The target was the DNA mismatch repair protein MutT from Actinomycetes.

Target sequence: MPTVEEVSAGGVIVDMSRSDLPVAIIARYNRGGRLEWCLPKGHPEGVESNEQAAEREVEEETGIEGRILTPLGSIDYWFTVPRYRVHKTVHHFLLTATGGYLTIEKDPDHEAVDVAWVPLAELTNRLSFPNERRIAQLAREALPRYLKG

Starting minibinder sequence: MDEEEIKEVKKELKEAYKKLVKDYKENKKPQGISKKDMLSILFDVANKYAKNEEDFKEVLRFFIYVSDKISGDFFQ

Computed backbone of the complex, before any changes:
Amino acid sequence: MPTVEEVSAGGVIVDMSRSDLPVAIIARYNRGGRLEWCLPKGHPEGVESNEQAAEREVEEETGIEGRILTPLGSIDYWFTVPRYRVHKTVHHFLLTATGGYLTIEKDPDHEAVDVAWVPLAELTNRLSFPNERRIAQLAREALPRYLKG
Amino acid sequence: MDEEEIKEVKKELKEAYKKLVKDYKENKKPQGISKKDMLSILFDVANKYAKNEEDFKEVLRFFIYVSDKISGDFFQ
Repeated sequence: MPTVEEVSAGGVIVDMSRSDLPVAIIARYNRGGRLEWCLPKGHPEGVESNEQAAEREVEEETGIEGRILTPLGSIDYWFTVPRYRVHKTVHHFLLTATGGYLTIEKDPDHEAVDVAWVPLAELTNRLSFPNERRIAQLAREALPRYLKG
Repeated sequence: MDEEEIKEVKKELKEAYKKLVKDYKENKKPQGISKKDMLSILFDVANKYAKNEEDFKEVLRFFIYVSDKISGDFFQ
């Protein structure tokens, strides 16, 4: 059975100028009609690197401009559709906020229904997906080396 | 597929997702949304637009993209 490879990039964008180190996250409705909070992500376009896609997708979905600090790793999973096996990989990055304002208006697909700043300490409790909670923990571990001592 | 067909495929996938969620919210699907319901969206759109195996793969890629944007964990 042939494999289809699908790649996305996104991440954890932190406002390092605030003492609670808030992260911008987005909300969508799940298949059960409940609101789910998740990390921004999307597909690379054209010749973009995963880092470039992460910066662009974070800004499109949250309104917040950011710069890559470091990779946080990837989430991958497999599922089957008739005739194909799908391998989905999401590359996550830690970003520092450099500008912008929270808005859902920049997303061309208009699929997110909300966006919010969430203190880093609360991020794991606010994210709806176990794999993204693991990424949030990696962000908490990585971030101190980018803070002023 | 050409750029206009791709645009229509993306639109139809998103509209079908929204309808499925709306039907759930209106208690037309009290057990929630199944993987079978989601895959029906894929095949309905592919049957309409895909003329060959390469077209089907393109529809599949956009199906995965749309499901990620709407529910980032549906197939996880």

All structures, and all judgments of whether a mutation strengthened, weakened or preserved binding, came from computation and not from measurement.

The first candidate carried L39→F in the binder's second helix, and it ranked better than the starting design. The leucine had packed against target V81 alone, whereas the phenylalanine covered both V81 and the neighbouring P82. Binder L42 also came into contact with P82. Farther away, binder D73 gained a salt bridge to target K41 while approaching the like-charged E132, and binder D68 lost its hydrogen bond to target Y77. The improvement probably came from fuller coverage of a nonpolar patch, since an aromatic ring stacks well against proline. The mutation was carried forward.

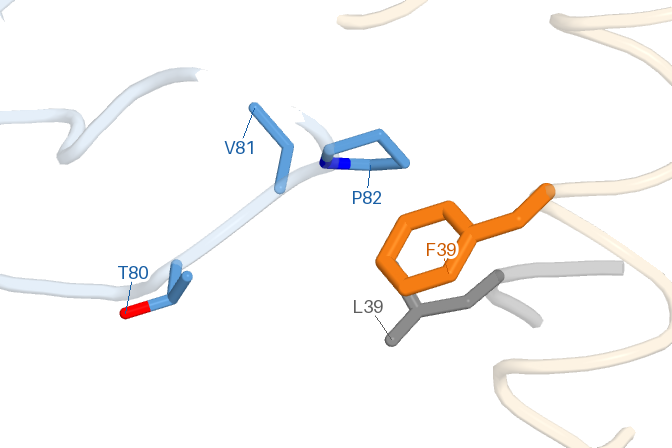
L39→F is shown beside target T80, V81 and P82, with the old side chain in gray, the new one in orange and the target's residues in blue. These views use one predicted model apiece and draw its polar contacts as dashes; the description keeps to bonds found in a majority of the models.

F75→Y, in the binder's C-terminal loop, had a negative predicted effect. The phenylalanine had rested on target F79 and V81, but the tyrosine lay against K41 and F129 instead. Among the accompanying shifts, binder D68 replaced D73 as the partner of target K41, binder R61 lost its salt bridge to target E6, and binder L42 left P82. The added hydroxyl appeared to favor a site where the ring gained too little to make up for the packing it had abandoned. F75 was retained.

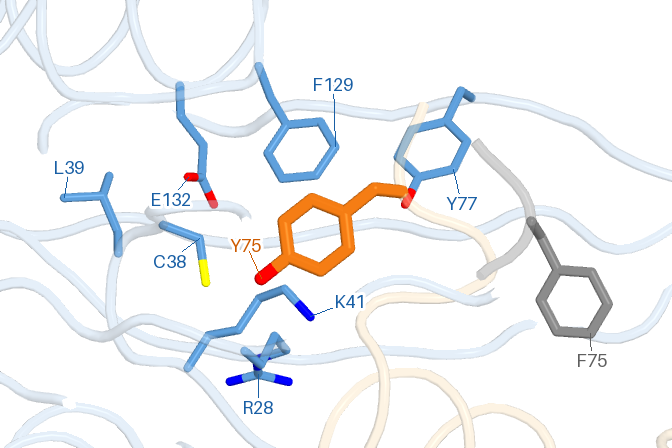
F75→Y is shown with target residues including R28, K41, Y77, F129 and E132, the old binder laid onto the new pose.

With L60→K in the third helix, the candidate ranked far worse than the best design so far. The leucine had packed against target V81 and Y84, and without it the binder could not be placed reliably on the target. Burying a charged amino group between these residues would cost it its water with no acidic partner in return, a plausible reason for so large a loss.

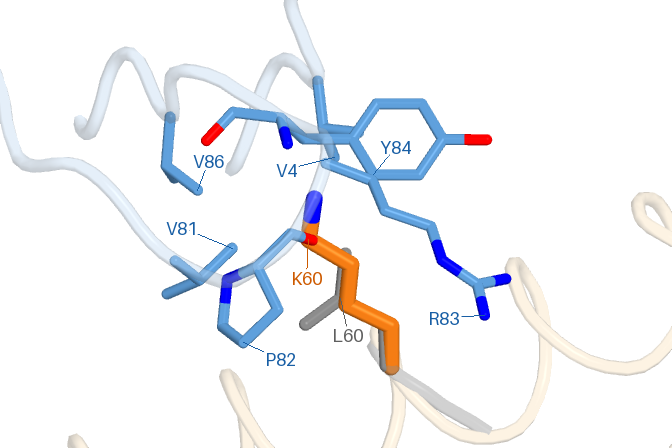
L60→K is shown near target V4, V81, Y84 and V86, the variant laid onto the earlier design's pose.

A tyrosine at the same position, L60→Y, was expected to give a much weaker binder. Again the prediction settled on no dependable arrangement, so no new contacts could be read. Tyrosine is uncharged and largely nonpolar, which suggested that the space beside target V81 and Y84 was also selective for shape, or intolerant of even a hydroxyl. Leucine was kept.

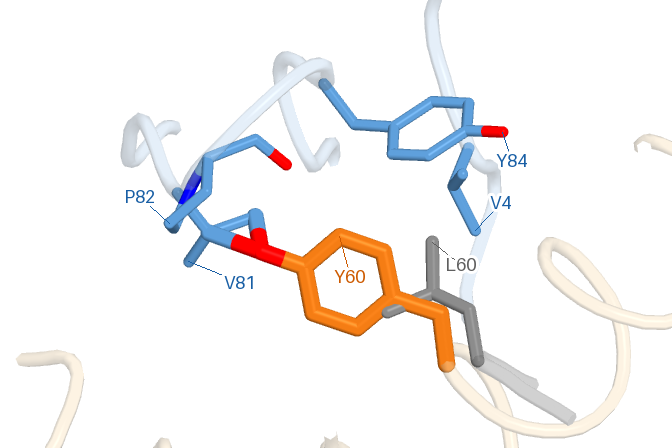
L60→Y is shown with target V4, V81, P82 and Y84.

The candidate bearing F74→K, in the C-terminal loop, was inferior by the score and was set aside. The phenylalanine had packed against target R31, whereas the lysine found no lasting partner. The backbone-to-backbone hydrogen bond between binder I33 and R31 disappeared as well, along with the salt bridge from binder R61 to target E6, although a few contacts formed elsewhere. An aromatic face can lie favorably against arginine, while a second positive charge would tend to be pushed away.

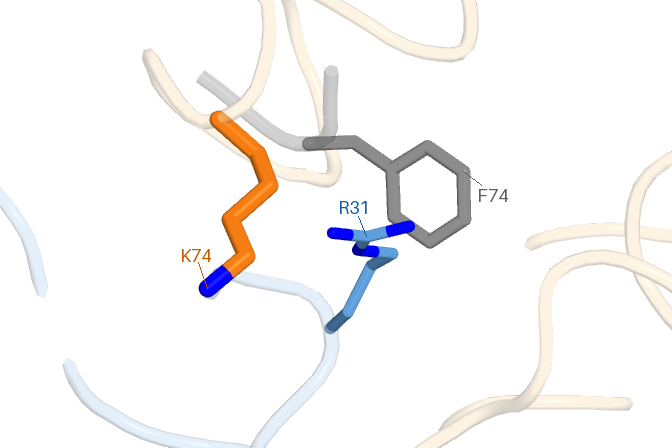
F74→K is shown beside target R31, the old binder laid onto the new pose.

Replacing the phenylalanine at position 56 of the third helix, F56→L, produced a candidate that ranked worse. Both side chains packed against target R83 and Y84, so the identity of the partners did not explain the result. Leucine may have offered them less surface than the flat ring. Elsewhere, binder K18 gained a salt bridge to target E111, but binder R61 lost its bridge to target E6 and binder D68 came close to that same acidic residue. F56 remained in the design.

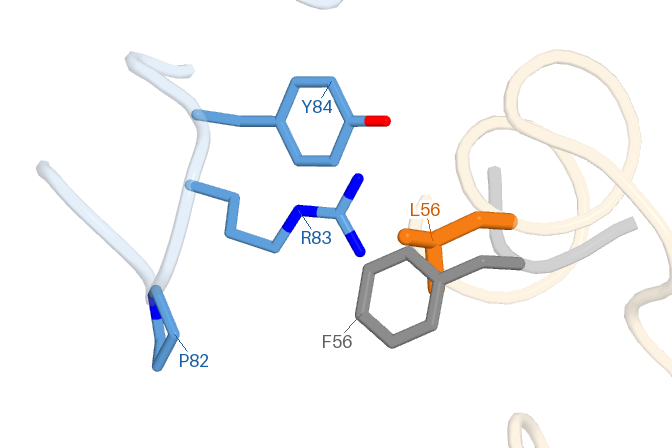
F56→L is shown with target P82, R83 and Y84.

For R61→A, also in the third helix, the predicted effect was strongly negative. The binder's arginine had made several kinds of contact with the target's N-terminal strand, packing on V4, hydrogen bonding to the backbone of E5 and forming a salt bridge with E6. Alanine has neither the reach nor the charge for these, and the complex could no longer be modelled with confidence. The mutation was rejected.

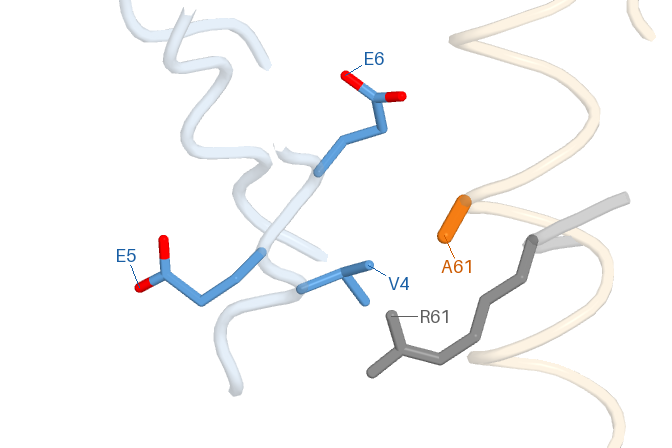
R61→A is shown with target V4, E5 and E6.

L60→Q ranked far below the best design so far. Glutamine is neutral and fairly close to leucine in size, yet it too left the binder's placement uncertain, with no trustworthy replacement for the packing on target V81 and Y84. Taken together, lysine, tyrosine and glutamine suggested that this site needed a compact, wholly nonpolar side chain, and the leucine stayed.

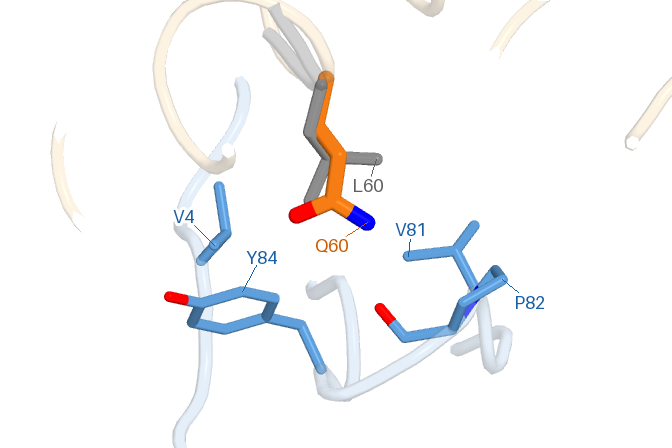
L60→Q is shown near target V4, V81, P82 and Y84, the variant laid onto the earlier design's pose.

One helical turn farther along, I64→T was expected to make a weaker binder. The isoleucine had packed against target E6 and V86, while the threonine candidate yielded no reliable binding geometry. Threonine keeps the branched shape but is smaller and polar, so it probably filled this part of the interface less well. It was not adopted.

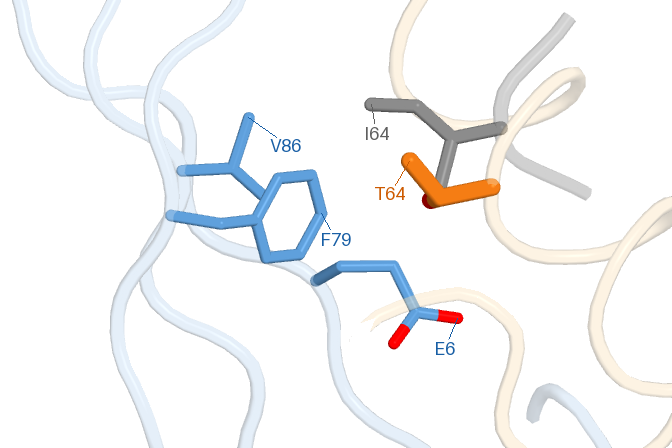
I64→T is shown with target E6, F79 and V86.

In the binder's first helix, Y24→W left the ranking about the same. The tyrosine had packed on target G32 and G33 and hydrogen bonded to the backbone of G32, whereas the tryptophan touched only G33. Binder K18 and K25 also lost contacts with target D109 and Y29, respectively, while binder K69 moved away from the like-charged target R28. The hydrogen bond therefore seemed dispensable, or its loss was offset. With no advantage to the change, tyrosine was kept.

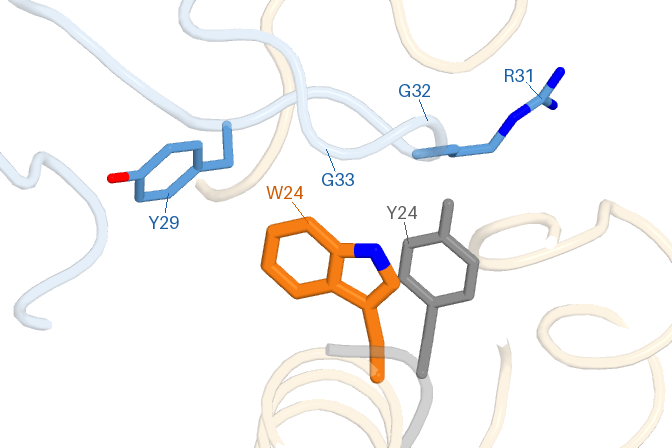
Y24→W is shown with target Y29, R31, G32 and G33.

The mutation Y65→R, in the third helix, gave a candidate that was superior by the score. The tyrosine had packed against target H43, and the arginine preserved that contact while adding a salt bridge to target E6. An unfavorable approach between binder K69 and target R28 also disappeared. Arginine probably suited the site because its long side chain could lie along the histidine and still bring a positive charge to the glutamate. This candidate, with F39 and R65, became the best design so far.

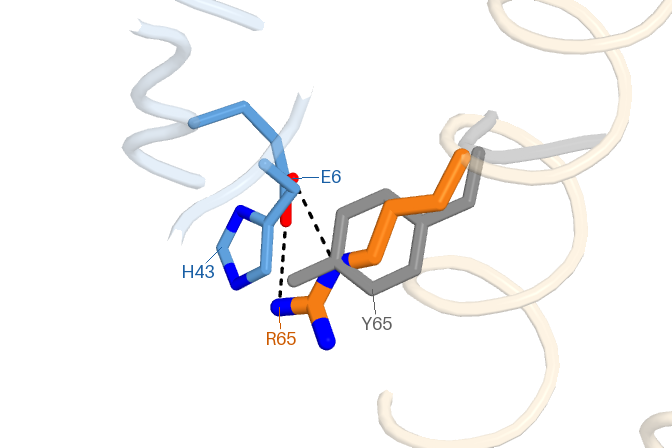
Y65→R is shown with target E6 and H43.

On that background, R61→K had an essentially neutral predicted effect. The binder's lysine packed against target V4 and E6, but did not reproduce the arginine's salt bridge to E6 or its hydrogen bond to the backbone of E5. Set beside the alanine result, this implied that a long, positively charged side chain mattered more than those particular bonds. The newly introduced R65, which also reached E6, may have helped to make the exchange tolerable. Arginine was left in place.

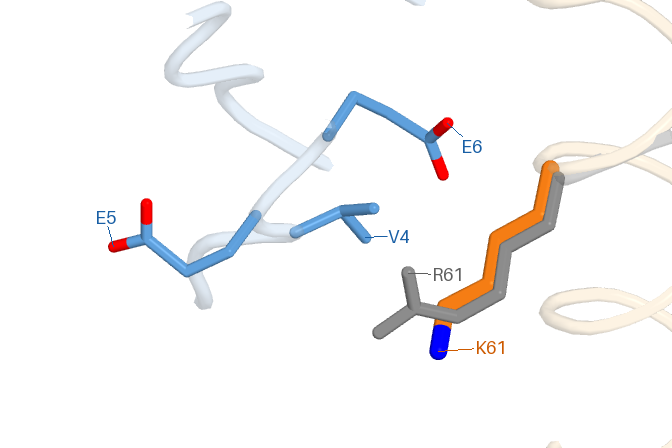
R61→K is shown with target V4, E5 and E6.

A candidate with R65→T ranked worse and was discarded. Where the arginine had paired with target E6 and packed on H43, the short threonine only grazed the two, and the salt bridge between binder D73 and target K41 was also lost. The residues tried at position 65 were thus consistent with a site that rewarded both the length to reach H43 and a charge complementary to E6.

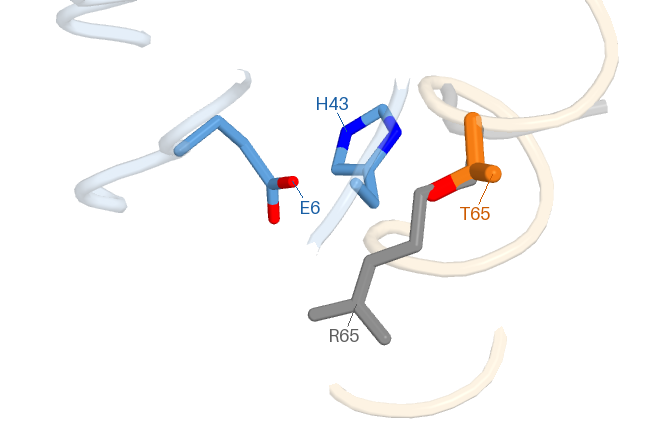
R65→T is shown with target E6 and H43.

F75→E in the C-terminal loop was expected to give a stronger binder. The phenylalanine had packed on target F79, whereas the glutamate formed salt bridges with target R28 and K41 and lay against F129, although it also came near the acidic E132. The loop rearranged around it. Binder F74 took over the packing on F79 and made a backbone hydrogen bond to target Y77, while binder D73 gave up K41 and moved against target R31. Tyrosine at position 75 had reached the same region without a charge to offer, so the gain probably came from pairing with the basic residues while F74 covered the vacated nonpolar surface. E75 joined F39 and R65 in the best design so far.

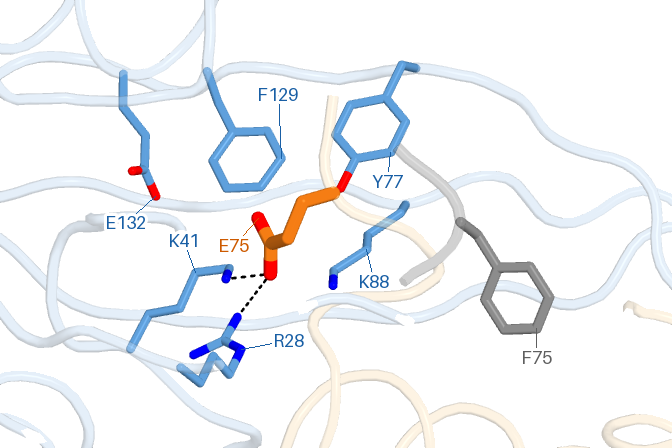
F75→E is shown with target residues including R28, K41, F129 and E132, the old binder laid onto the new pose.

The predicted effect of G72→P, at the start of the same loop, was negative. The glycine had made only marginal contact with target R28, and the proline packed against it. However, binder E75 lost its salt bridge to R28, and binder F74 lost its backbone hydrogen bond to target Y77. Proline restricts the backbone, and it may have kept the loop from adopting the shape these interactions required. Glycine was retained.

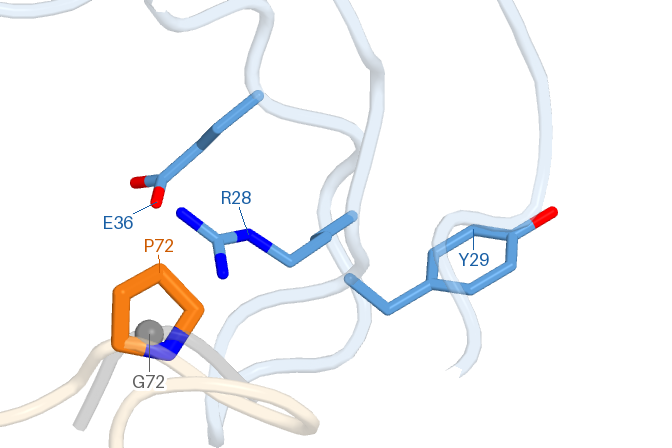
G72→P is shown with target R28, Y29 and E36.

I33→V, in the loop between the binder's first two helices, was inferior by the score and was not kept. Like isoleucine, the valine packed against target R31 and hydrogen bonded to it through the backbone, and binder K18 and K25 even gained contacts with target D109 and Y29. The contacts did not account for the decline, although the smaller side chain may have packed less snugly.

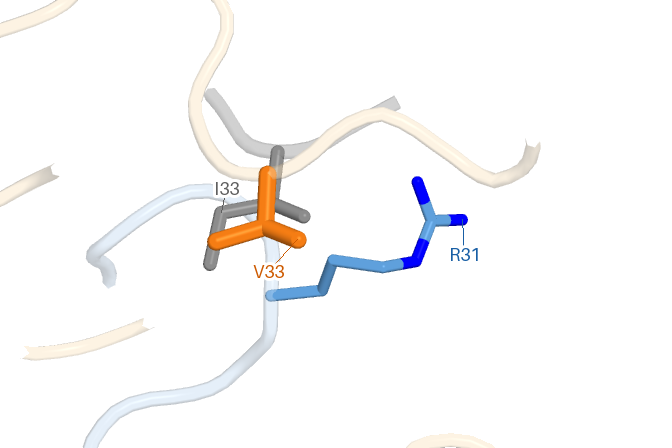
I33→V is shown beside target R31.

The best design overall combined L39→F + Y65→R + F75→E. It ranked far better than the starting design, and its interface was predicted with confidence.

Final sequence: MDEEEIKEVKKELKEAYKKLVKDYKENKKPQGISKKDMFSILFDVANKYAKNEEDFKEVLRFFIRVSDKISGDFEQ

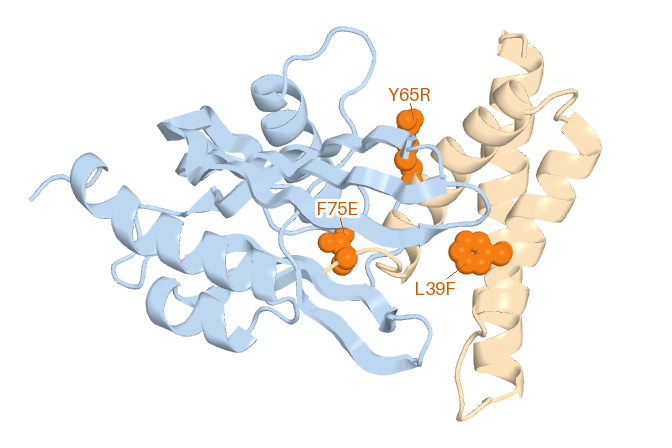
The whole final complex is shown with the target in pale blue, the binder in pale orange and the side chains that differ from the start as orange spheres.

The predictions favored a binder that covered the target's V81, P82, Y84 and V86 with well-fitted nonpolar side chains: leucine at position 60, isoleucine at 64, and phenylalanine in preference to leucine at 39 and 56. Beside this patch, the strand bearing target V4 and E6 called for long, positively charged residues, with arginine or lysine at binder position 61 and arginine at 65, where it also reached target H43. The basic target residues R28 and K41 were best met by glutamate at binder position 75, supported by phenylalanine at 74 against target F79 and glycine at 72. Isoleucine was preferred at binder position 33, against target R31, whereas position 24 accepted either tyrosine or tryptophan.

The changes most strongly disfavored were a charged, polar or bulky aromatic residue at binder position 60 and truncation at 61. The predictions also argued against threonine at 64 or 65, valine at 33, proline at 72, lysine at 74 and tyrosine at 75.